A glutamate in a surface loop, flanked by basic residues and a patch of aliphatic side chains, marked the binding site on the target, a K Homology domain-containing protein from Bilateria.

Target sequence: MEPIKVQSEGGLNVTLTIRLLMHGKEVGSIIGKKGETVKKMREDSGARINISEGNCPERIVTITGPTDAIFKAFAMIAYKFEEDIINSMSNSPATSKPPVTLRLVVPASQCGSLIGKGGSKIKEMRESTGAQVQVAGDMLPNSTERAVTISGAPEAIIQCVKQICVVMLEPVLHRVSNVSPAGTLVT

Starting 67-residue minibinder: SRREELLRELRRLIRRLRRKWGRRDPAHFRRLRRMYRDVVRKLRNGEVSEEEAEWHANFFYYALDQN

Backbone model:
Amino acid sequence: MEPIKVQSEGGLNVTLTIRLLMHGKEVGSIIGKKGETVKKMREDSGARINISEGNCPERIVTITGPTDAIFKAFAMIAYKFEEDIINSMSNSPATSKPPVTLRLVVPASQCGSLIGKGGSKIKEMRESTGAQVQVAGDMLPNSTERAVTISGAPEAIIQCVKQICVVMLEPVLHRVSNVSPAGTLVT
Amino acid sequence: SRREELLRELRRLIRRLRRKWGRRDPAHFRRLRRMYRDVVRKLRNGEVSEEEAEWHANFFYYALDQN
Repeated sequence: MEPIKVQSEGGLNVTLTIRLLMHGKEVGSIIGKKGETVKKMREDSGARINISEGNCPERIVTITGPTDAIFKAFAMIAYKFEEDIINSMSNSPATSKPPVTLRLVVPASQCGSLIGKGGSKIKEMRESTGAQVQVAGDMLPNSTERAVTISGAPEAIIQCVKQICVVMLEPVLHRVSNVSPAGTLVT
Repeated sequence: SRREELLRELRRLIRRLRRKWGRRDPAHFRRLRRMYRDVVRKLRNGEVSEEEAEWHANFFYYALDQN
């Protein structure tokens, strides 16, 4: 599934989809007791949040909605994972906090745009956000998608995901600009 | 006992899930029912922790709230 779908309903209403790859423990944290955490995330963000069913060790969490709703839901998840890390460290106060790590699932066809010519785009993302970013060398099993791993402080990860979404949206925005179709501009 | 409470809670949840999804999306409900049957069997046999059974109950609450 592509991370970006465009619906033009008068102006800049864009519906985005972000797909996250999570372990069962991470999914459990997002759901919370009696589903209270994910319910609050949906209510506060306005995003749709779907979690794949089944007994797979890793799950797809799909976040869908307007741009601002998507980033708010993502931020809530990033801070929830930071909270989990902090709670797991209660017996080691002298150690530095490990970074938060989140994984996106991105179509392989779009990963070239994330990397950029000579790696220039991904280097720019790392430098401007302070996040670590890595695109997996292999596609996911039985998939045409790759995992994109983002690590850092929650704020860095959030900014990095925003840049990733801009890169994924750029081809769509060019189709709705004042630029005529390529055939009419040749002349 | 906590095990008996979890078994009752899981049964209430799967009944509610049948009402919500059974006609609307039968394939989705069948996958949820498979998850339910598996966790209940394991819980009765002592093959799964109460924590893992609680995880499934929480997932079923999510599925009830899902649109």

The binder's second helix faced that glutamate, target E53, while its third helix lay across target I31, I51 and the K33–K34 loop. All structures and outcomes were computed, and none was measured experimentally.

## Trial 1: positions 35 and 61

The binder was mutated from M to E at position 35, which had packed against target E53 and G54, and from Y to W at position 61, which had rested on target K34. The variant ranked about level with the starting design and was not kept. Its pose was too uncertain to assign contacts.

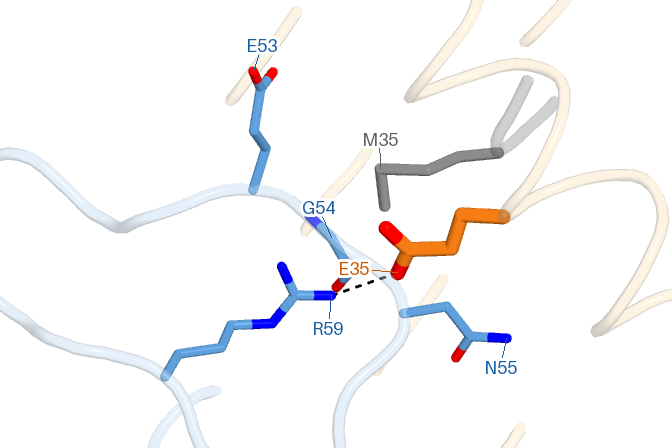
M to E at position 35 near target E53, G54, N55 and R59, with the old side chain gray, the new one orange and target residues blue. Throughout, dashed lines are the polar contacts of just the one model drawn; only those that persist from model to model count as bonds in the text.

## Trial 2: positions 35 and 59

M to S at position 35 accompanied F to K at position 59, whose ring had touched target I31, I51 and E53. This pair ranked worse. No reliable pose emerged; lost hydrophobic packing was a plausible cause, though neither mutation was isolated.

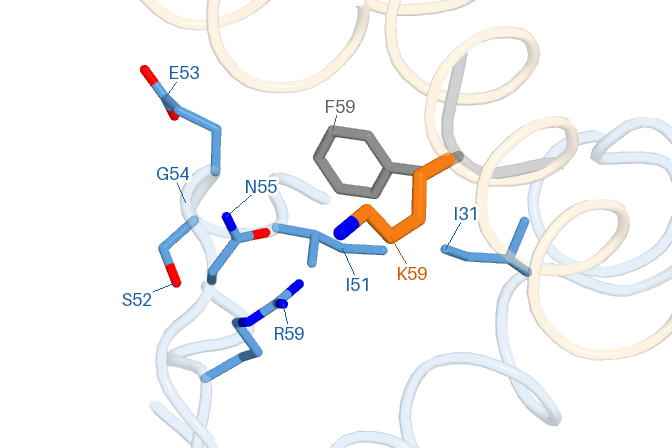
F to K at position 59, laid onto the earlier pose, near target I31, I51 and E53.

## Trial 3: position 62

Y to A at position 62 removed a ring that had contacted target V38, R42, N50 and I51 and hydrogen-bonded to the I51 backbone. The design ranked better and became the running best. A62 packed against target I31 and made a backbone hydrogen bond to R42, while binder Q66 reached target N50. The smaller side chain may have let the helix settle closer.

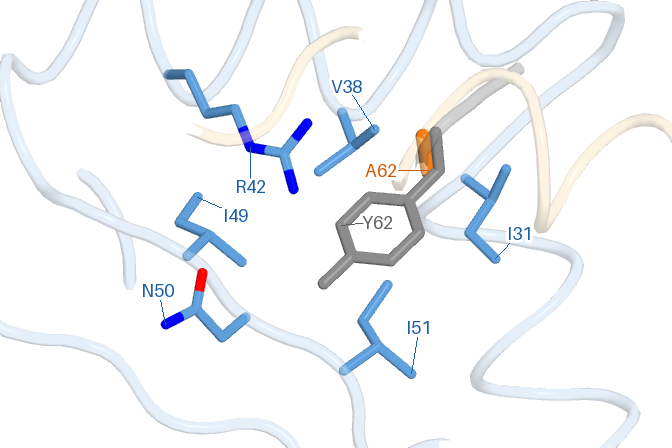
Y to A at position 62 among target I31, V38, R42, N50 and I51.

## Trial 4: position 59

The mutation was F to W at position 59, then in contact with target I31, I51, S52 and E53. It ranked worse than the running best. The pose was unresolved, but the larger indole may have fitted this patch poorly.

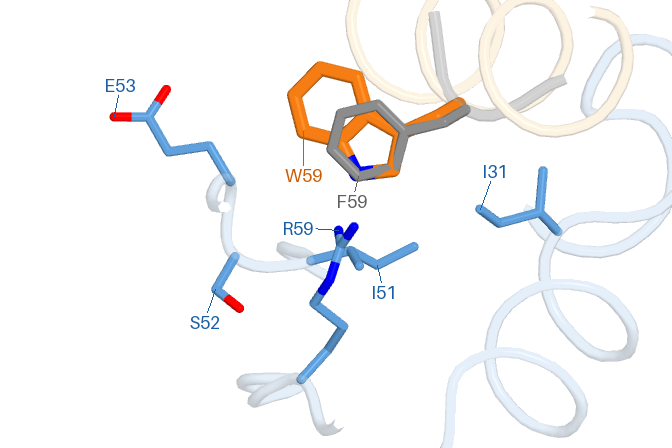
F to W at position 59 beside target I31, I51, S52 and E53.

## Trial 5: position 28

H to K at position 28 replaced a hydrogen-bond partner of target E53. Ranking better, this variant became the running best. K28 formed a salt bridge with E53 and a hydrogen bond to target N50, although binder F59 lost touch with target S52. Lysine's reach and positive charge probably suited the glutamate.

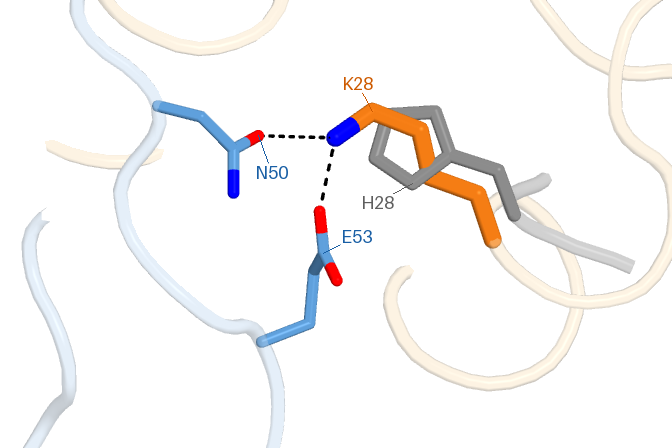
H to K at position 28 with target N50 and E53.

## Trial 6: position 35

M to R at position 35 altered the side chain lying against target E53 and G54. The result ranked far worse. No dependable pose was found, which suggested that nearness to E53 did not make every position suitable for a positive charge.

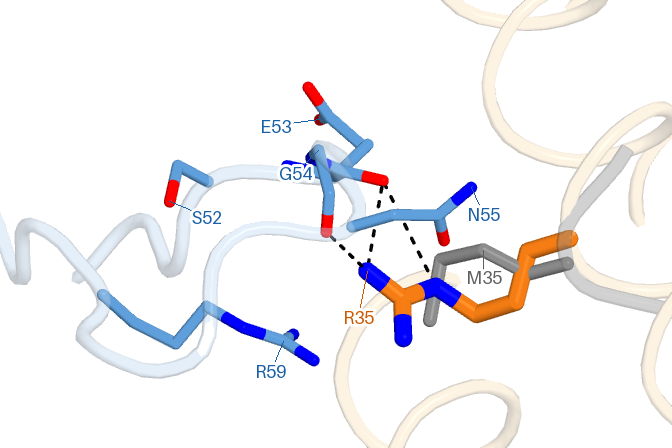
M to R at position 35 near target S52, E53, G54, N55 and R59.

## Trial 7: position 67

The terminal residue, which had a backbone hydrogen bond to target R48, was changed from N to Q at position 67. The ranking was essentially unchanged, and the running best stood. Q67 only grazed R48, so that bond appeared to matter little.

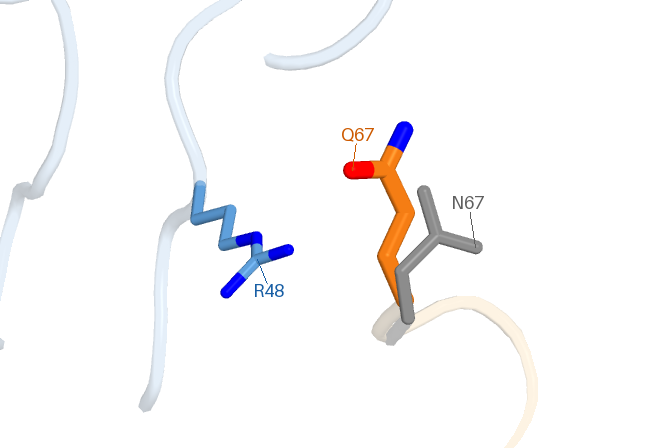
N to Q at position 67 beside target R48.

## Trial 8: positions 35 and 66

M to R at position 35, over target E53 and G54, was combined with Q to L at position 66, which had packed against and hydrogen-bonded to target N50. The combination ranked far worse. Its placement was uncertain, as with R35 alone, so the leucine's effect could not be separated.

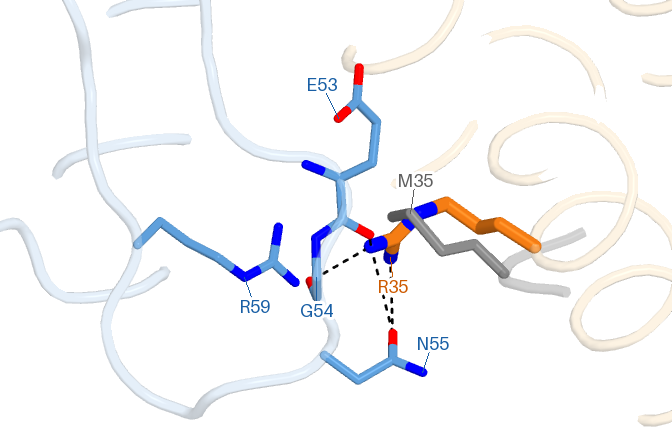
M to R at position 35 with target E53, G54, N55 and R59.

## Trial 9: position 58

N to Y at position 58 replaced a residue that had touched target K33 and hydrogen-bonded to the backbone of K34. This design ranked far worse and could not be placed with confidence. A compact amide can pair with a loop backbone where a bulky ring probably could not.

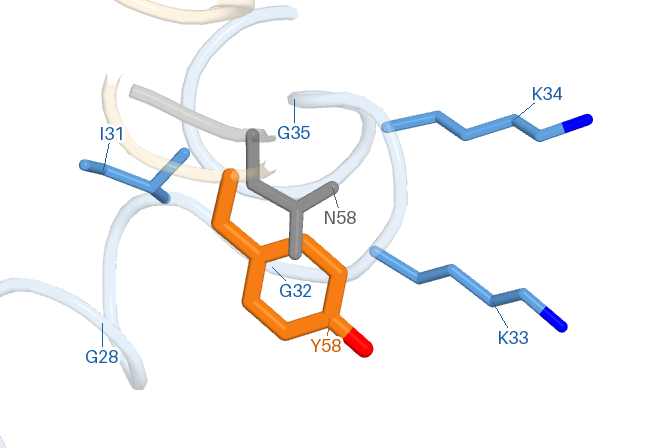
N to Y at position 58 by target G32, K33, K34 and G35.

## Trial 10: positions 32 and 34

L to M at position 32, against target E53, came with R to A at position 34, which had no stable target contact. Together they ranked better, and both were carried forward. M32 still packed on E53, A34 made no lasting contact, and binder F59 regained target S52. A subtle repacking was possible, but neither mutation could be credited alone.

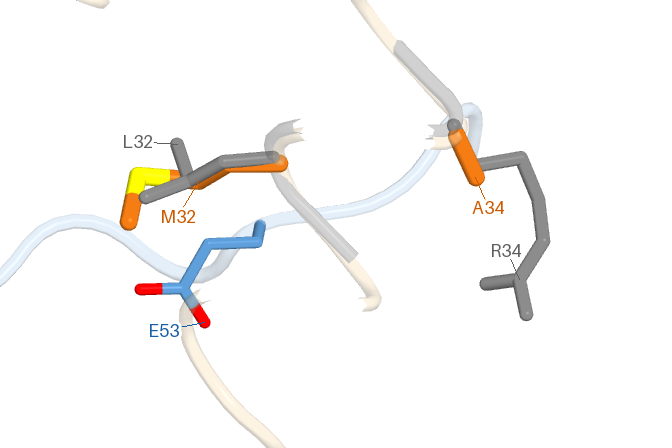
L to M at position 32 and R to A at position 34, with target E53.

## Trial 11: position 66

Q to L at position 66, the partner of target N50, was tested alone. It ranked worse. L66 touched target R42, R48 and N50 but lost the hydrogen bond, and its branched, nonpolar side chain may have suited these polar neighbors poorly.

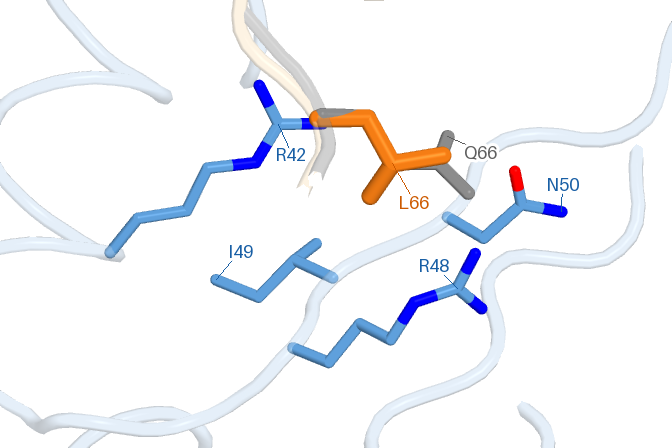
Q to L at position 66 among target R42, R48, I49 and N50.

## Trial 12: positions 35 and 66

M to R at position 35 and Q to L at position 66 were applied to the updated running best, where the old residues still met target E53 and G54, and N50, respectively. The pair ranked far worse. No trustworthy pose resulted, and the size of the drop pointed mainly to R35.

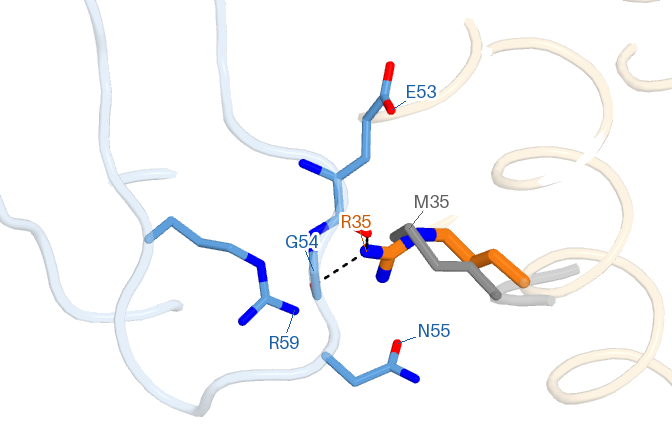
M to R at position 35 beside target E53, G54, N55 and R59.

## Trial 13: position 55

W to R at position 55 removed an indole that had contacted target V27, G28 and R59 and hydrogen-bonded to the G24 backbone. The variant ranked far better and became the running best. R55 made no persistent target contact, but binder H56 gained a hydrogen bond to target N55. The tryptophan may have hindered seating, although the contacts did not fully explain so large a gain.

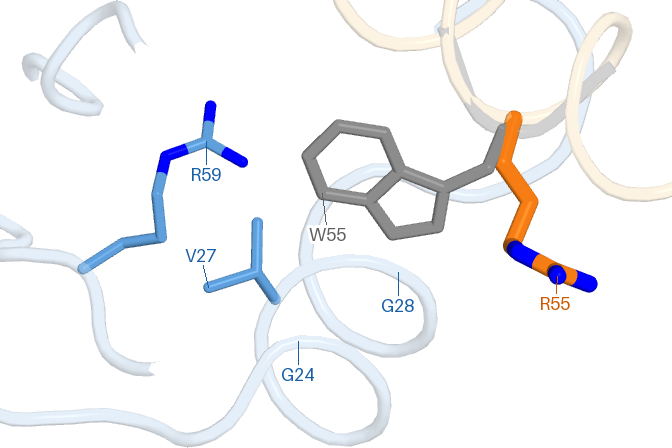
W to R at position 55 near target G24, V27, G28 and R59.

## Trial 14: positions 31 and 35

R to L at position 31, a salt-bridge partner of target E53, was paired with M to Q at position 35, against target E53 and G54. The design ranked worse. L31 kept only packing with E53, while Q35 left E53 and hydrogen-bonded to the G54 backbone. Binder N67 gained a backbone hydrogen bond to target R48, but binder R24 approached the same positive charge. Weaker engagement of E53, from either mutation, was a likely cause.

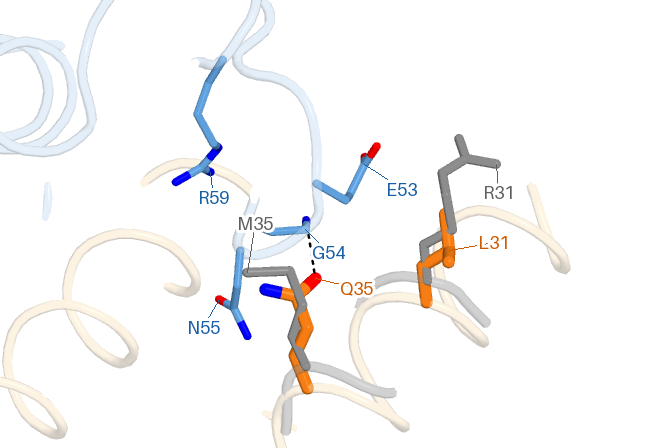
R to L at position 31 and M to Q at position 35, with target E53, G54, N55 and R59.

## Trial 15: position 67

N to F at position 67 changed a residue that had only brushed target R48. This ranked worse. F67 packed against R48, and the contacts offered no clear reason for the decline.

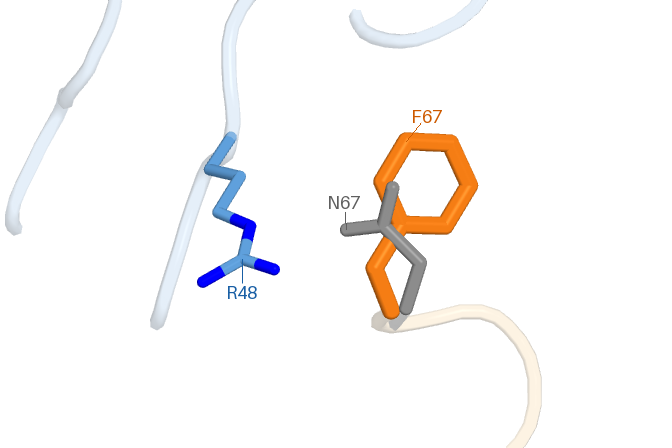
N to F at position 67 next to target R48.

## Trial 16: position 32

M to G at position 32 removed a side chain resting on target E53. The mutant ranked far worse. G32 scarcely reached E53, and glycine's flexibility may also have destabilized the second helix.

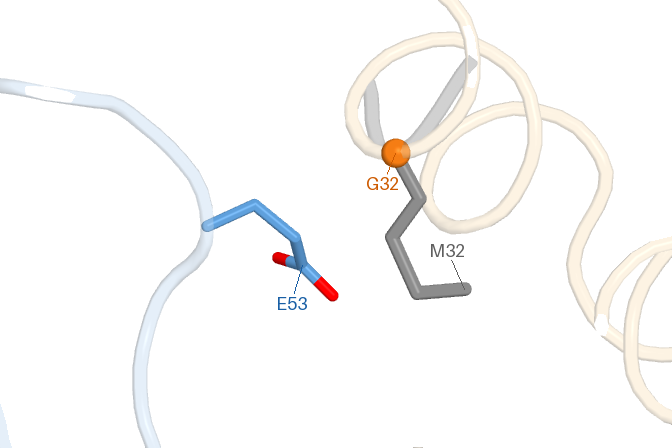
M to G at position 32 opposite target E53.

## Trial 17: position 66

Q to M at position 66 replaced the amide bonded to target N50. It ranked about the same and was not adopted. M66 packed against target R42 and N50, while binder R24 neared the like-charged target R48. Flexible methionine may have offset the lost hydrogen bond more effectively than leucine had.

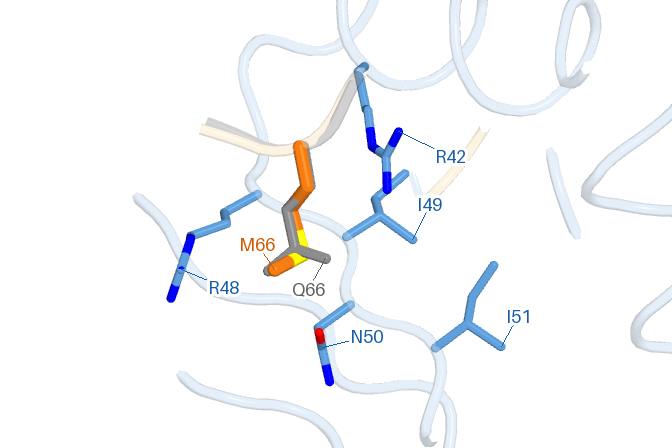
Q to M at position 66 among target R42, R48, N50 and I51.

## Overall result

The best design came from trial 13 and carried K28, M32, A34, R55 and A62. It ranked far better than the start, and its interface was predicted with confidence.

Final sequence: SRREELLRELRRLIRRLRRKWGRRDPAKFRRMRAMYRDVVRKLRNGEVSEEEAERHANFFYAALDQN

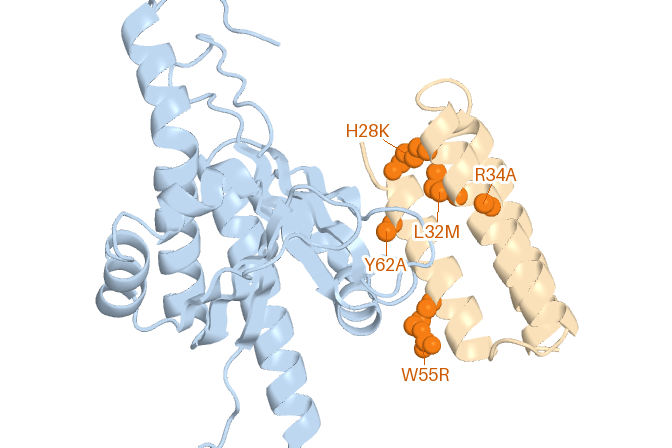
The final complex, with the target pale blue, the binder pale orange and the mutated side chains as orange spheres.

The predictions favored surrounding target E53 with positive charges at binder positions 28 and 31 and methionine packing at 32 and 35. They also favored F59 over target I31 and I51, a small residue at 62, and the compact N58 against the K34 backbone. At position 66, glutamine or methionine suited target N50. In the final model, binder D38 and H56 hydrogen-bonded to target N55, Y61 rested on target K34, and D65 formed salt bridges with target K39 and R42.

The predictions disfavored arginine at 35, glycine at 32, leucine at 66, and added aromatic bulk at 58, 59 or 67. At 55 and 62, they favored giving up large aromatic residues despite their extensive contacts with the target.